# Antibody Fv substitutions against a Euryarchaeota HEPN domain-containing protein

The target was a HEPN domain-containing protein from unclassified Euryarchaeota.

Target sequence: MARRKSSLAASEEWFRKARRNLRVANANLDAGFVDVAAFYAQQAAEFALKALQIHRTGQFGRIHDLTRLSRELSAPPRILKLAALVTPAYVAARYPDAGGKITRRLAESMMEAARRIVRWVRRQMV

Starting Fv, numbered sequentially along each chain: VH: EVQLVESGGGLVQPGKSLKLSCEASGFTSSNKGAHWVRQAPGRGLESVAYINPTGNVKKYADAVKGRFTVSRDNAKNLLFLQMNILKSEDTAMYYCARHTDDGEYWGQGTMVTVSS VL: DIQMTQSPSSLPASLGDRVTINCQASQDDGDFVNWYQQKPGKAPKLLIYYDDELADGVPSRFSGSGSGRDSSFTISSLESEDIGSYYCQQDDFSLWTFGPGTKLEIK

All structures and binding changes here were computed, and none was observed experimentally.

## Light-chain F to W at position 32 and F to I at position 93

This candidate was expected to be a weaker binder than the start. In CDR-L1, W32 kept the packing against target F15, R19 and R119, and exchanged R122 for V118. In CDR-L3, F93 had lain against target E12, F15, R16, R122 and M125, whereas the smaller I93 reached only E12 and M125. Heavy-chain V57 gained target L8, but light-chain D92 lost its salt bridge to target R16 and sat near the like-charged E12.

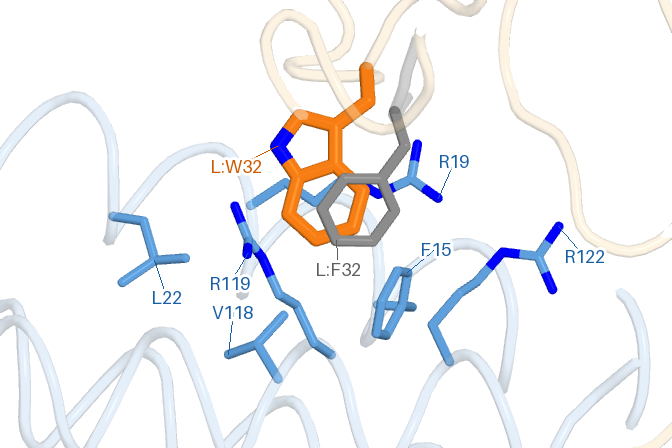
Light-chain F to W at position 32 near target F15, R19, V118 and R122, with the old side chain gray, the new orange and the target blue. Each close-up shows one of several predicted models, with close polar atoms joined by dashes; the description keeps to bonds found in a majority of the models.

## Light-chain F to A at position 93

The substitution was expected to hurt badly, and the complex could not be modelled reliably. Alanine removed the ring that had bridged two target helices, suggesting that this site needed a substantial side chain.

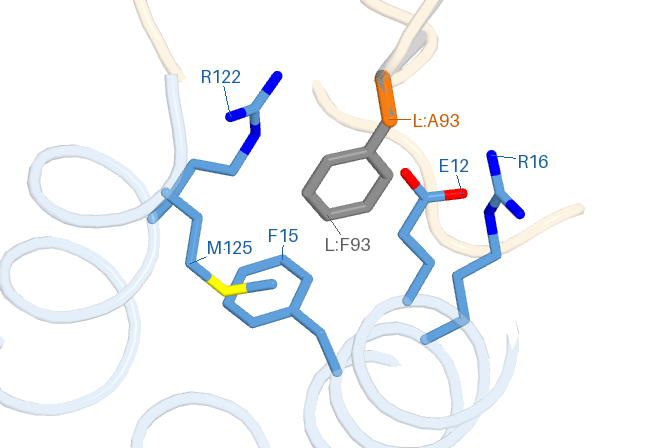
Light-chain F to A at position 93, overlaid on the earlier pose, with target F15, R16 and M125.

## Light-chain D to E at position 91 and F to I at position 93

Together these were predicted to destabilize the complex greatly. D91, in CDR-L3, had formed a salt bridge with target R122, which F93 also touched. No dependable pose emerged to show which substitution mattered.

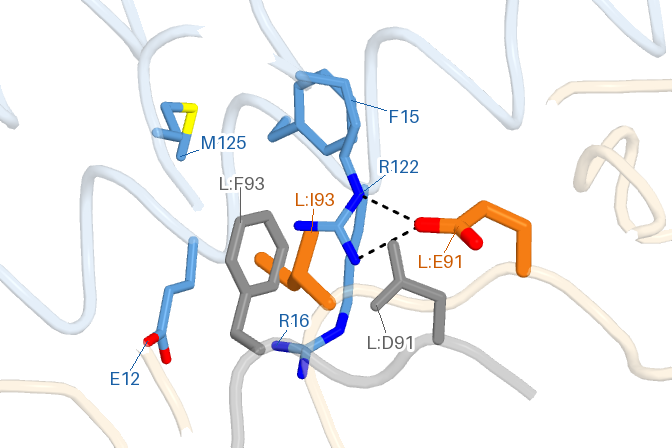
Light-chain D to E at position 91 and F to I at position 93, with target F15, R122 and M125.

## Light-chain F to W at position 32 and D to E at position 91

This pair was expected to help, and became the best design so far. W32 added target V118 while keeping F15, R19, R119 and R122, and E91 preserved the salt bridge to R122. The broader ring may have covered the helices more fully, and the longer acid may have reached the arginine more easily, though neither was tested alone.

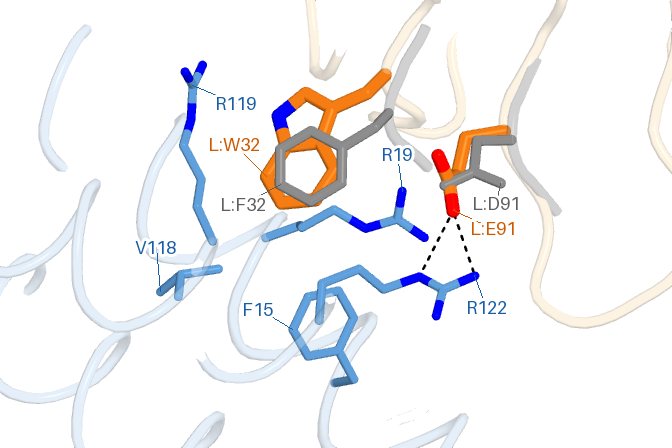
Light-chain F to W at position 32 and D to E at position 91, with target F15, V118 and R122.

## Heavy-chain P to K at position 53; light-chain D to T at position 29, G to D at position 30 and W to F at position 32

A much weaker binder was expected, and its placement was uncertain. Heavy-chain P53 had only grazed target V126, and light-chain D29 and G30 had brushed target R23. Replacing the flexible glycine may have strained CDR-L1, while the smaller ring at 32 may have given up target V118.

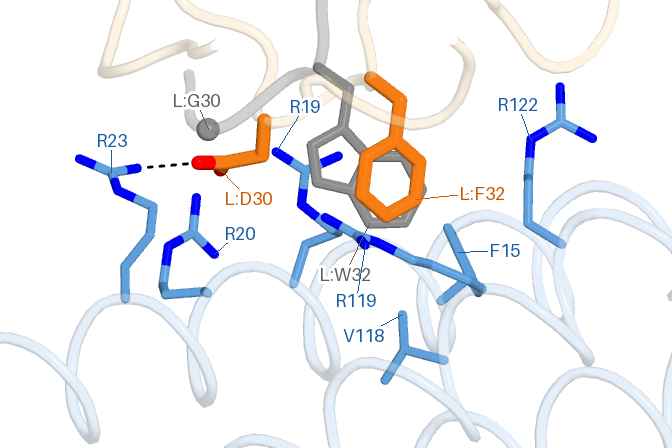
Light-chain G to D at position 30 and W to F at position 32, with target R19, R23 and V118.

## Heavy-chain H to Y at position 99; light-chain D to Y at position 52

These substitutions were predicted to destabilize the complex severely. Heavy-chain Y99, in CDR-H3, rested on target V126 as histidine had. In CDR-L2, however, D52 had formed salt bridges with target R115 and R119, and neutral Y52 merely skimmed R119. Light-chain Y50 also lost target R122, and F93 lost target R16. The missing charge was a plausible cause.

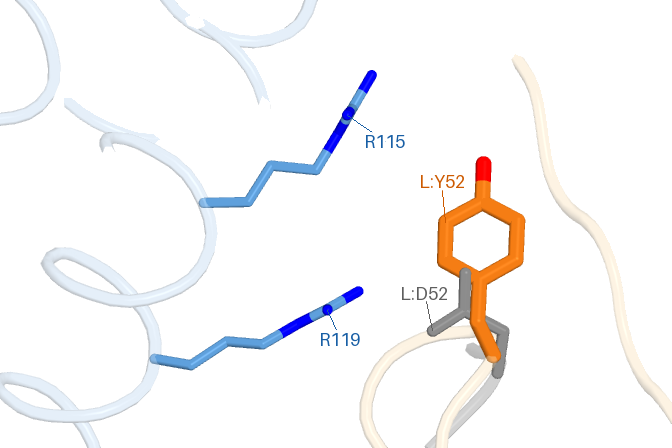
Light-chain D to Y at position 52, with target R115 and R119.

## Heavy-chain K to I at position 32; light-chain D to Q at position 92

The pair was expected to hurt considerably and gave no trustworthy pose. Heavy-chain K32, in CDR-H1, had packed against the target's terminal V126. Light-chain D92 had made a salt bridge to target R16 and a backbone hydrogen bond to R122. Both positions lost their charge, and the effects could not be separated.

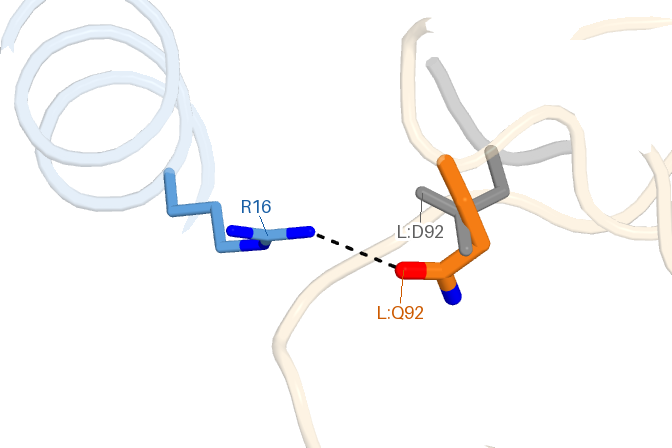
Light-chain D to Q at position 92, with target R16.

## Light-chain W to F at position 32, Y to H at position 49, Y to W at position 50 and F to L at position 93

This candidate was expected to be a far weaker binder, with no settled binding mode. Framework Y49 had been marginal, but Y50 in CDR-L2 had lain along target R119, R122 and R123, with a backbone hydrogen bond to R119. Reshaping it together with W32 and F93 probably disturbed the central packing.

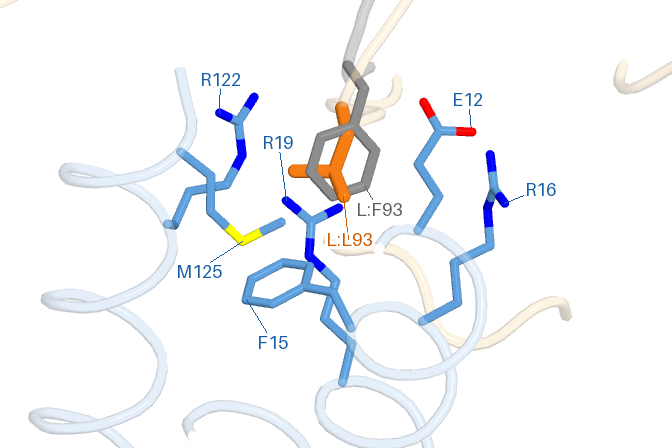
Light-chain F to L at position 93, with target F15, R16 and M125.

## Heavy-chain N to Q at position 56 and D to N at position 101; light-chain D to N at position 28 and D to L at position 52

The combination was predicted to destabilize the complex. Neither heavy-chain position had held a steady contact, and Q56 only brushed target R4. Light-chain N28 traded a salt bridge with target R23 for a backbone hydrogen bond. Light-chain L52 packed against target R119 but could not pair with its charge or that of R115, and neighboring E53 lost its bridge to R119. Poorer charge matching was the likely explanation.

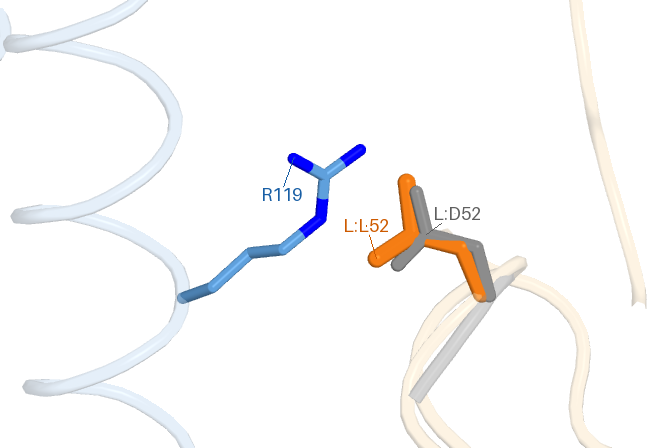
Light-chain D to L at position 52, with the old binder overlaid on the new pose beside target R119.

## Heavy-chain N to D at position 31 and D to G at position 101; light-chain D to N at position 31 and D to E at position 92

These were expected to hurt greatly, leaving the pose unresolved. The heavy-chain positions had lacked steady contacts, whereas light-chain D31 and D92 had paired with target R19 and R16, respectively. Neutralizing one acid and lengthening the other may have upset that arrangement, but no single cause was established.

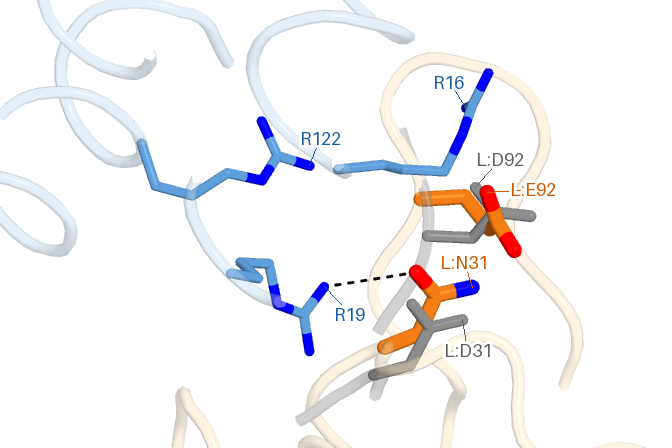
Light-chain D to N at position 31 and D to E at position 92, with target R16, R19 and R122.

## Heavy-chain H to V at position 99; light-chain D to Q at position 28, E to D at position 53 and F to L at position 93

The expected result was a much weaker binder that could not be placed with confidence. Heavy-chain H99 had packed against target V126, light-chain D28 had paired with target R23, and light-chain E53 with target R116 and R119. Those contacts and the packing of light-chain F93 were all put at risk at once.

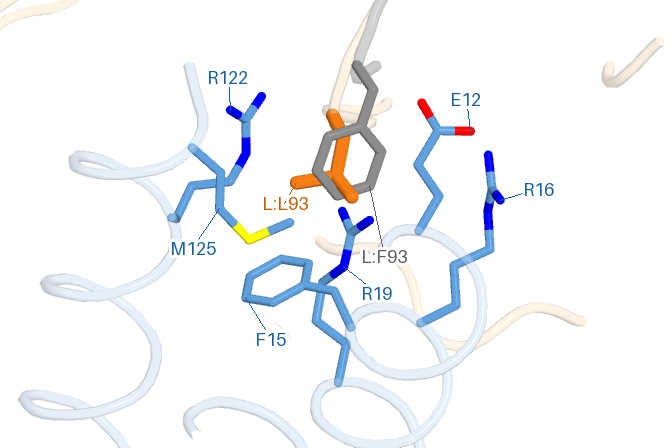
Light-chain F to L at position 93, with target E12, F15 and M125.

## Heavy-chain G to F at position 33; light-chain F to Q at position 93

Strong destabilization was predicted, without a reliable structure. Heavy-chain G33 had just reached target V126, so a ring there may have crowded the target's end. Polar light-chain Q93 was probably a poor match for target F15 and M125.

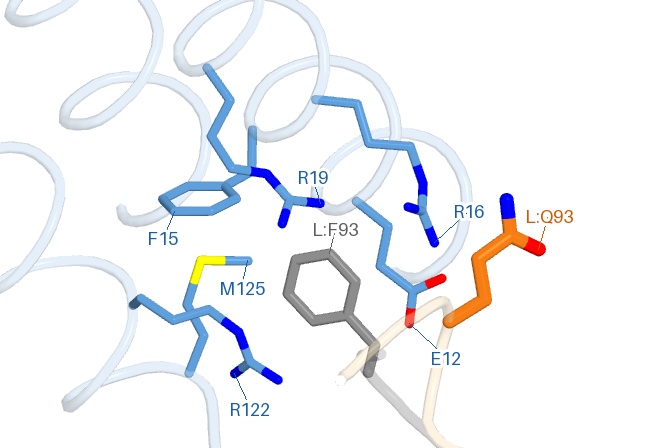
Light-chain F to Q at position 93, overlaid on the earlier pose, with target F15 and M125.

## Light-chain F to I at position 93

On its own, this substitution was expected to hurt badly, and the pose became uncertain. In this background, branched isoleucine apparently could not replace the flat ring against target F15, R16 and their neighbors.

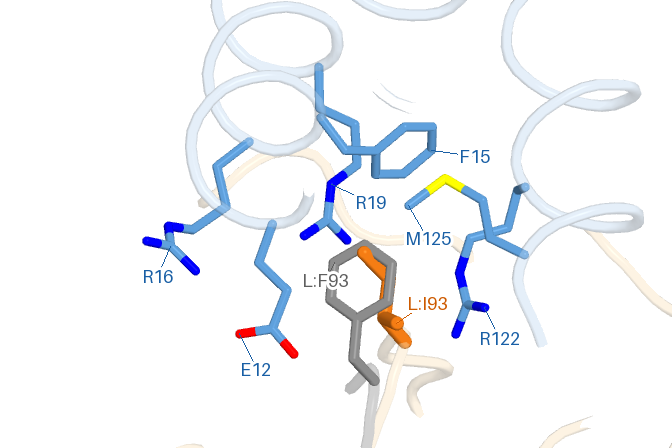
Light-chain F to I at position 93, with target F15, R16 and R122.

## Light-chain Y to L at position 49

The substitution was predicted to stabilize the complex and was carried forward with light-chain W32 and E91. Framework Y49 had only grazed target R123, and L49 made no steady contact. The contacts did not explain the gain.

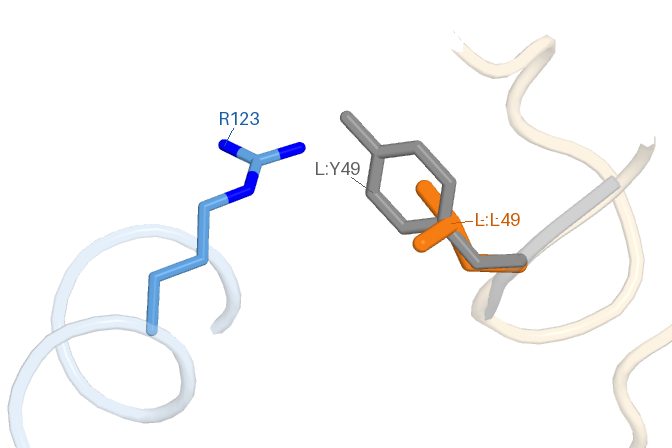
Light-chain Y to L at position 49, with target R123.

## Light-chain D to R at position 92

This charge reversal was expected to hurt. R92 kept the backbone hydrogen bond to target R122 but lost the salt bridge to target R16. A positive side chain probably suited this arginine-rich surface poorly.

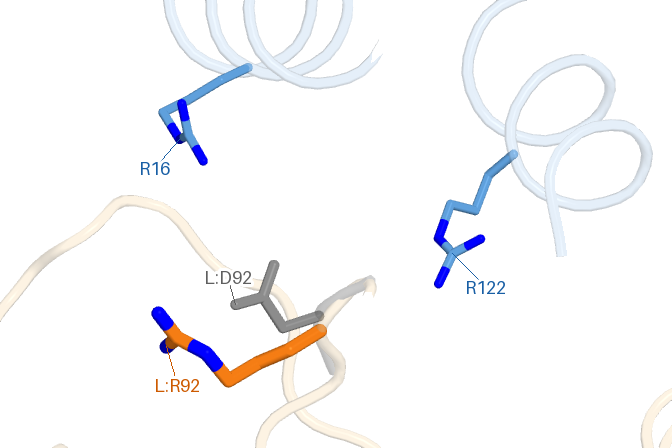
Light-chain D to R at position 92, with target R16 and R122.

## Heavy-chain D to R at position 102; light-chain D to N at position 31, D to S at position 92 and F to I at position 93

This candidate was expected to be a stronger binder and became the best design so far. Heavy-chain position 102 had no steady contact before or after. Light-chain N31 held target R19 by a hydrogen bond instead of a salt bridge, while S92 gave up target R16 and only brushed R122. Light-chain I93 left target F15 and R16, kept E12, R122 and M125, and gained L8 and V126.

New hydrogen bonds joined heavy-chain K32 to the backbone of target R123, and the light-chain G30 backbone to target R19. Since isoleucine had been unfavorable alone in an earlier background, the accompanying changes may have let CDR-L3 settle differently.

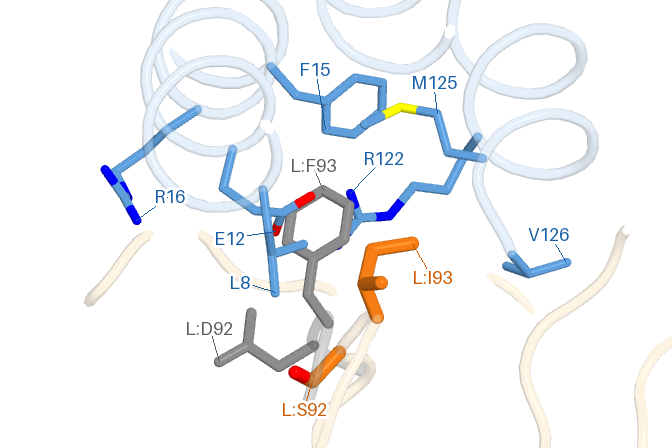
Light-chain D to S at position 92 and F to I at position 93, with target L8, R122, M125 and V126.

## Heavy-chain P to S at position 53; light-chain W to Y at position 96

Predicted binding was essentially unchanged, and the pair was not kept. Neither position, in CDR-H2 and CDR-L3 respectively, steadily touched the target before or after. Heavy-chain K32 and G33 lost hydrogen bonds to the backbones of target R123 and V126, at no evident cost.

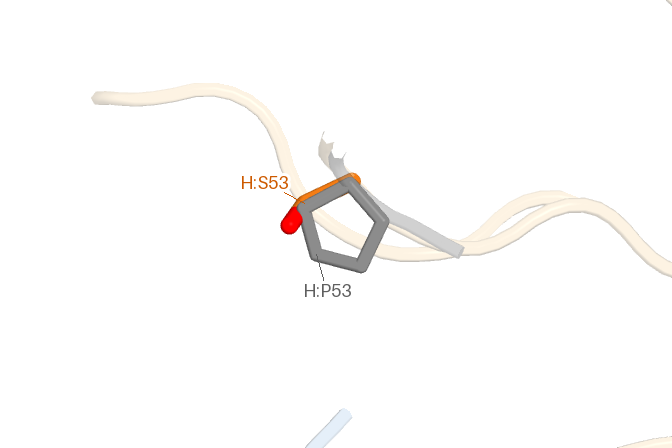
Heavy-chain P to S at position 53, with no target residue close enough to draw.

## The resulting design and the target's preferences

The best design overall carried light-chain N31, W32, L49, E91, S92 and I93, plus heavy-chain R102. It was expected to be a far stronger binder than the start, with a confidently modelled interface.

Final sequence: VH: EVQLVESGGGLVQPGKSLKLSCEASGFTSSNKGAHWVRQAPGRGLESVAYINPTGNVKKYADAVKGRFTVSRDNAKNLLFLQMNILKSEDTAMYYCARHTDRGEYWGQGTMVTVSS VL: DIQMTQSPSSLPASLGDRVTINCQASQDDGNWVNWYQQKPGKAPKLLILYDDELADGVPSRFSGSGSGRDSSFTISSLESEDIGSYYCQQESISLWTFGPGTKLEIK

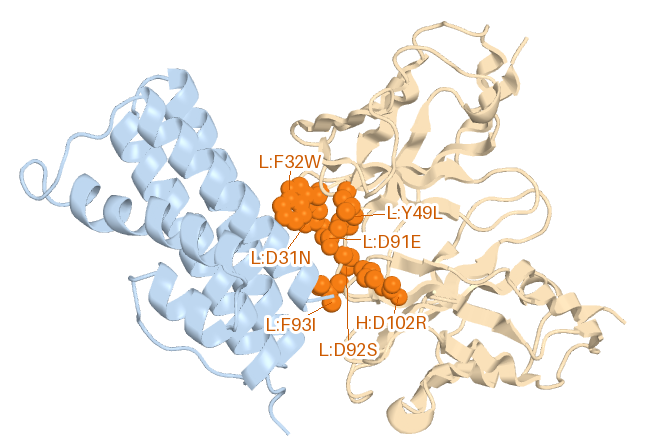
The final complex, with the target pale blue, the binder pale orange and side chains differing from the start as orange spheres.

The predictions favored a light chain that met the target's arginine-rich helices with acids and rings. Light-chain D28 paired with target R23, D52 with R119, E53 with R119 and R123, and E91 with R122. Light-chain W32 and Y50 covered target F15, V118 and the surrounding arginines, while heavy-chain K32, G33 and H99 held the target's end at V126.

Light-chain position 93 favored a sizeable hydrophobic side chain: phenylalanine, or isoleucine only alongside other changes. Neutral polar residues at light-chain 31 and 92 were acceptable in that same combination. The predictions argued against alanine at light-chain 93, arginine at 92 and, less certainly because other substitutions came with them, removing the acids at 28 and 52.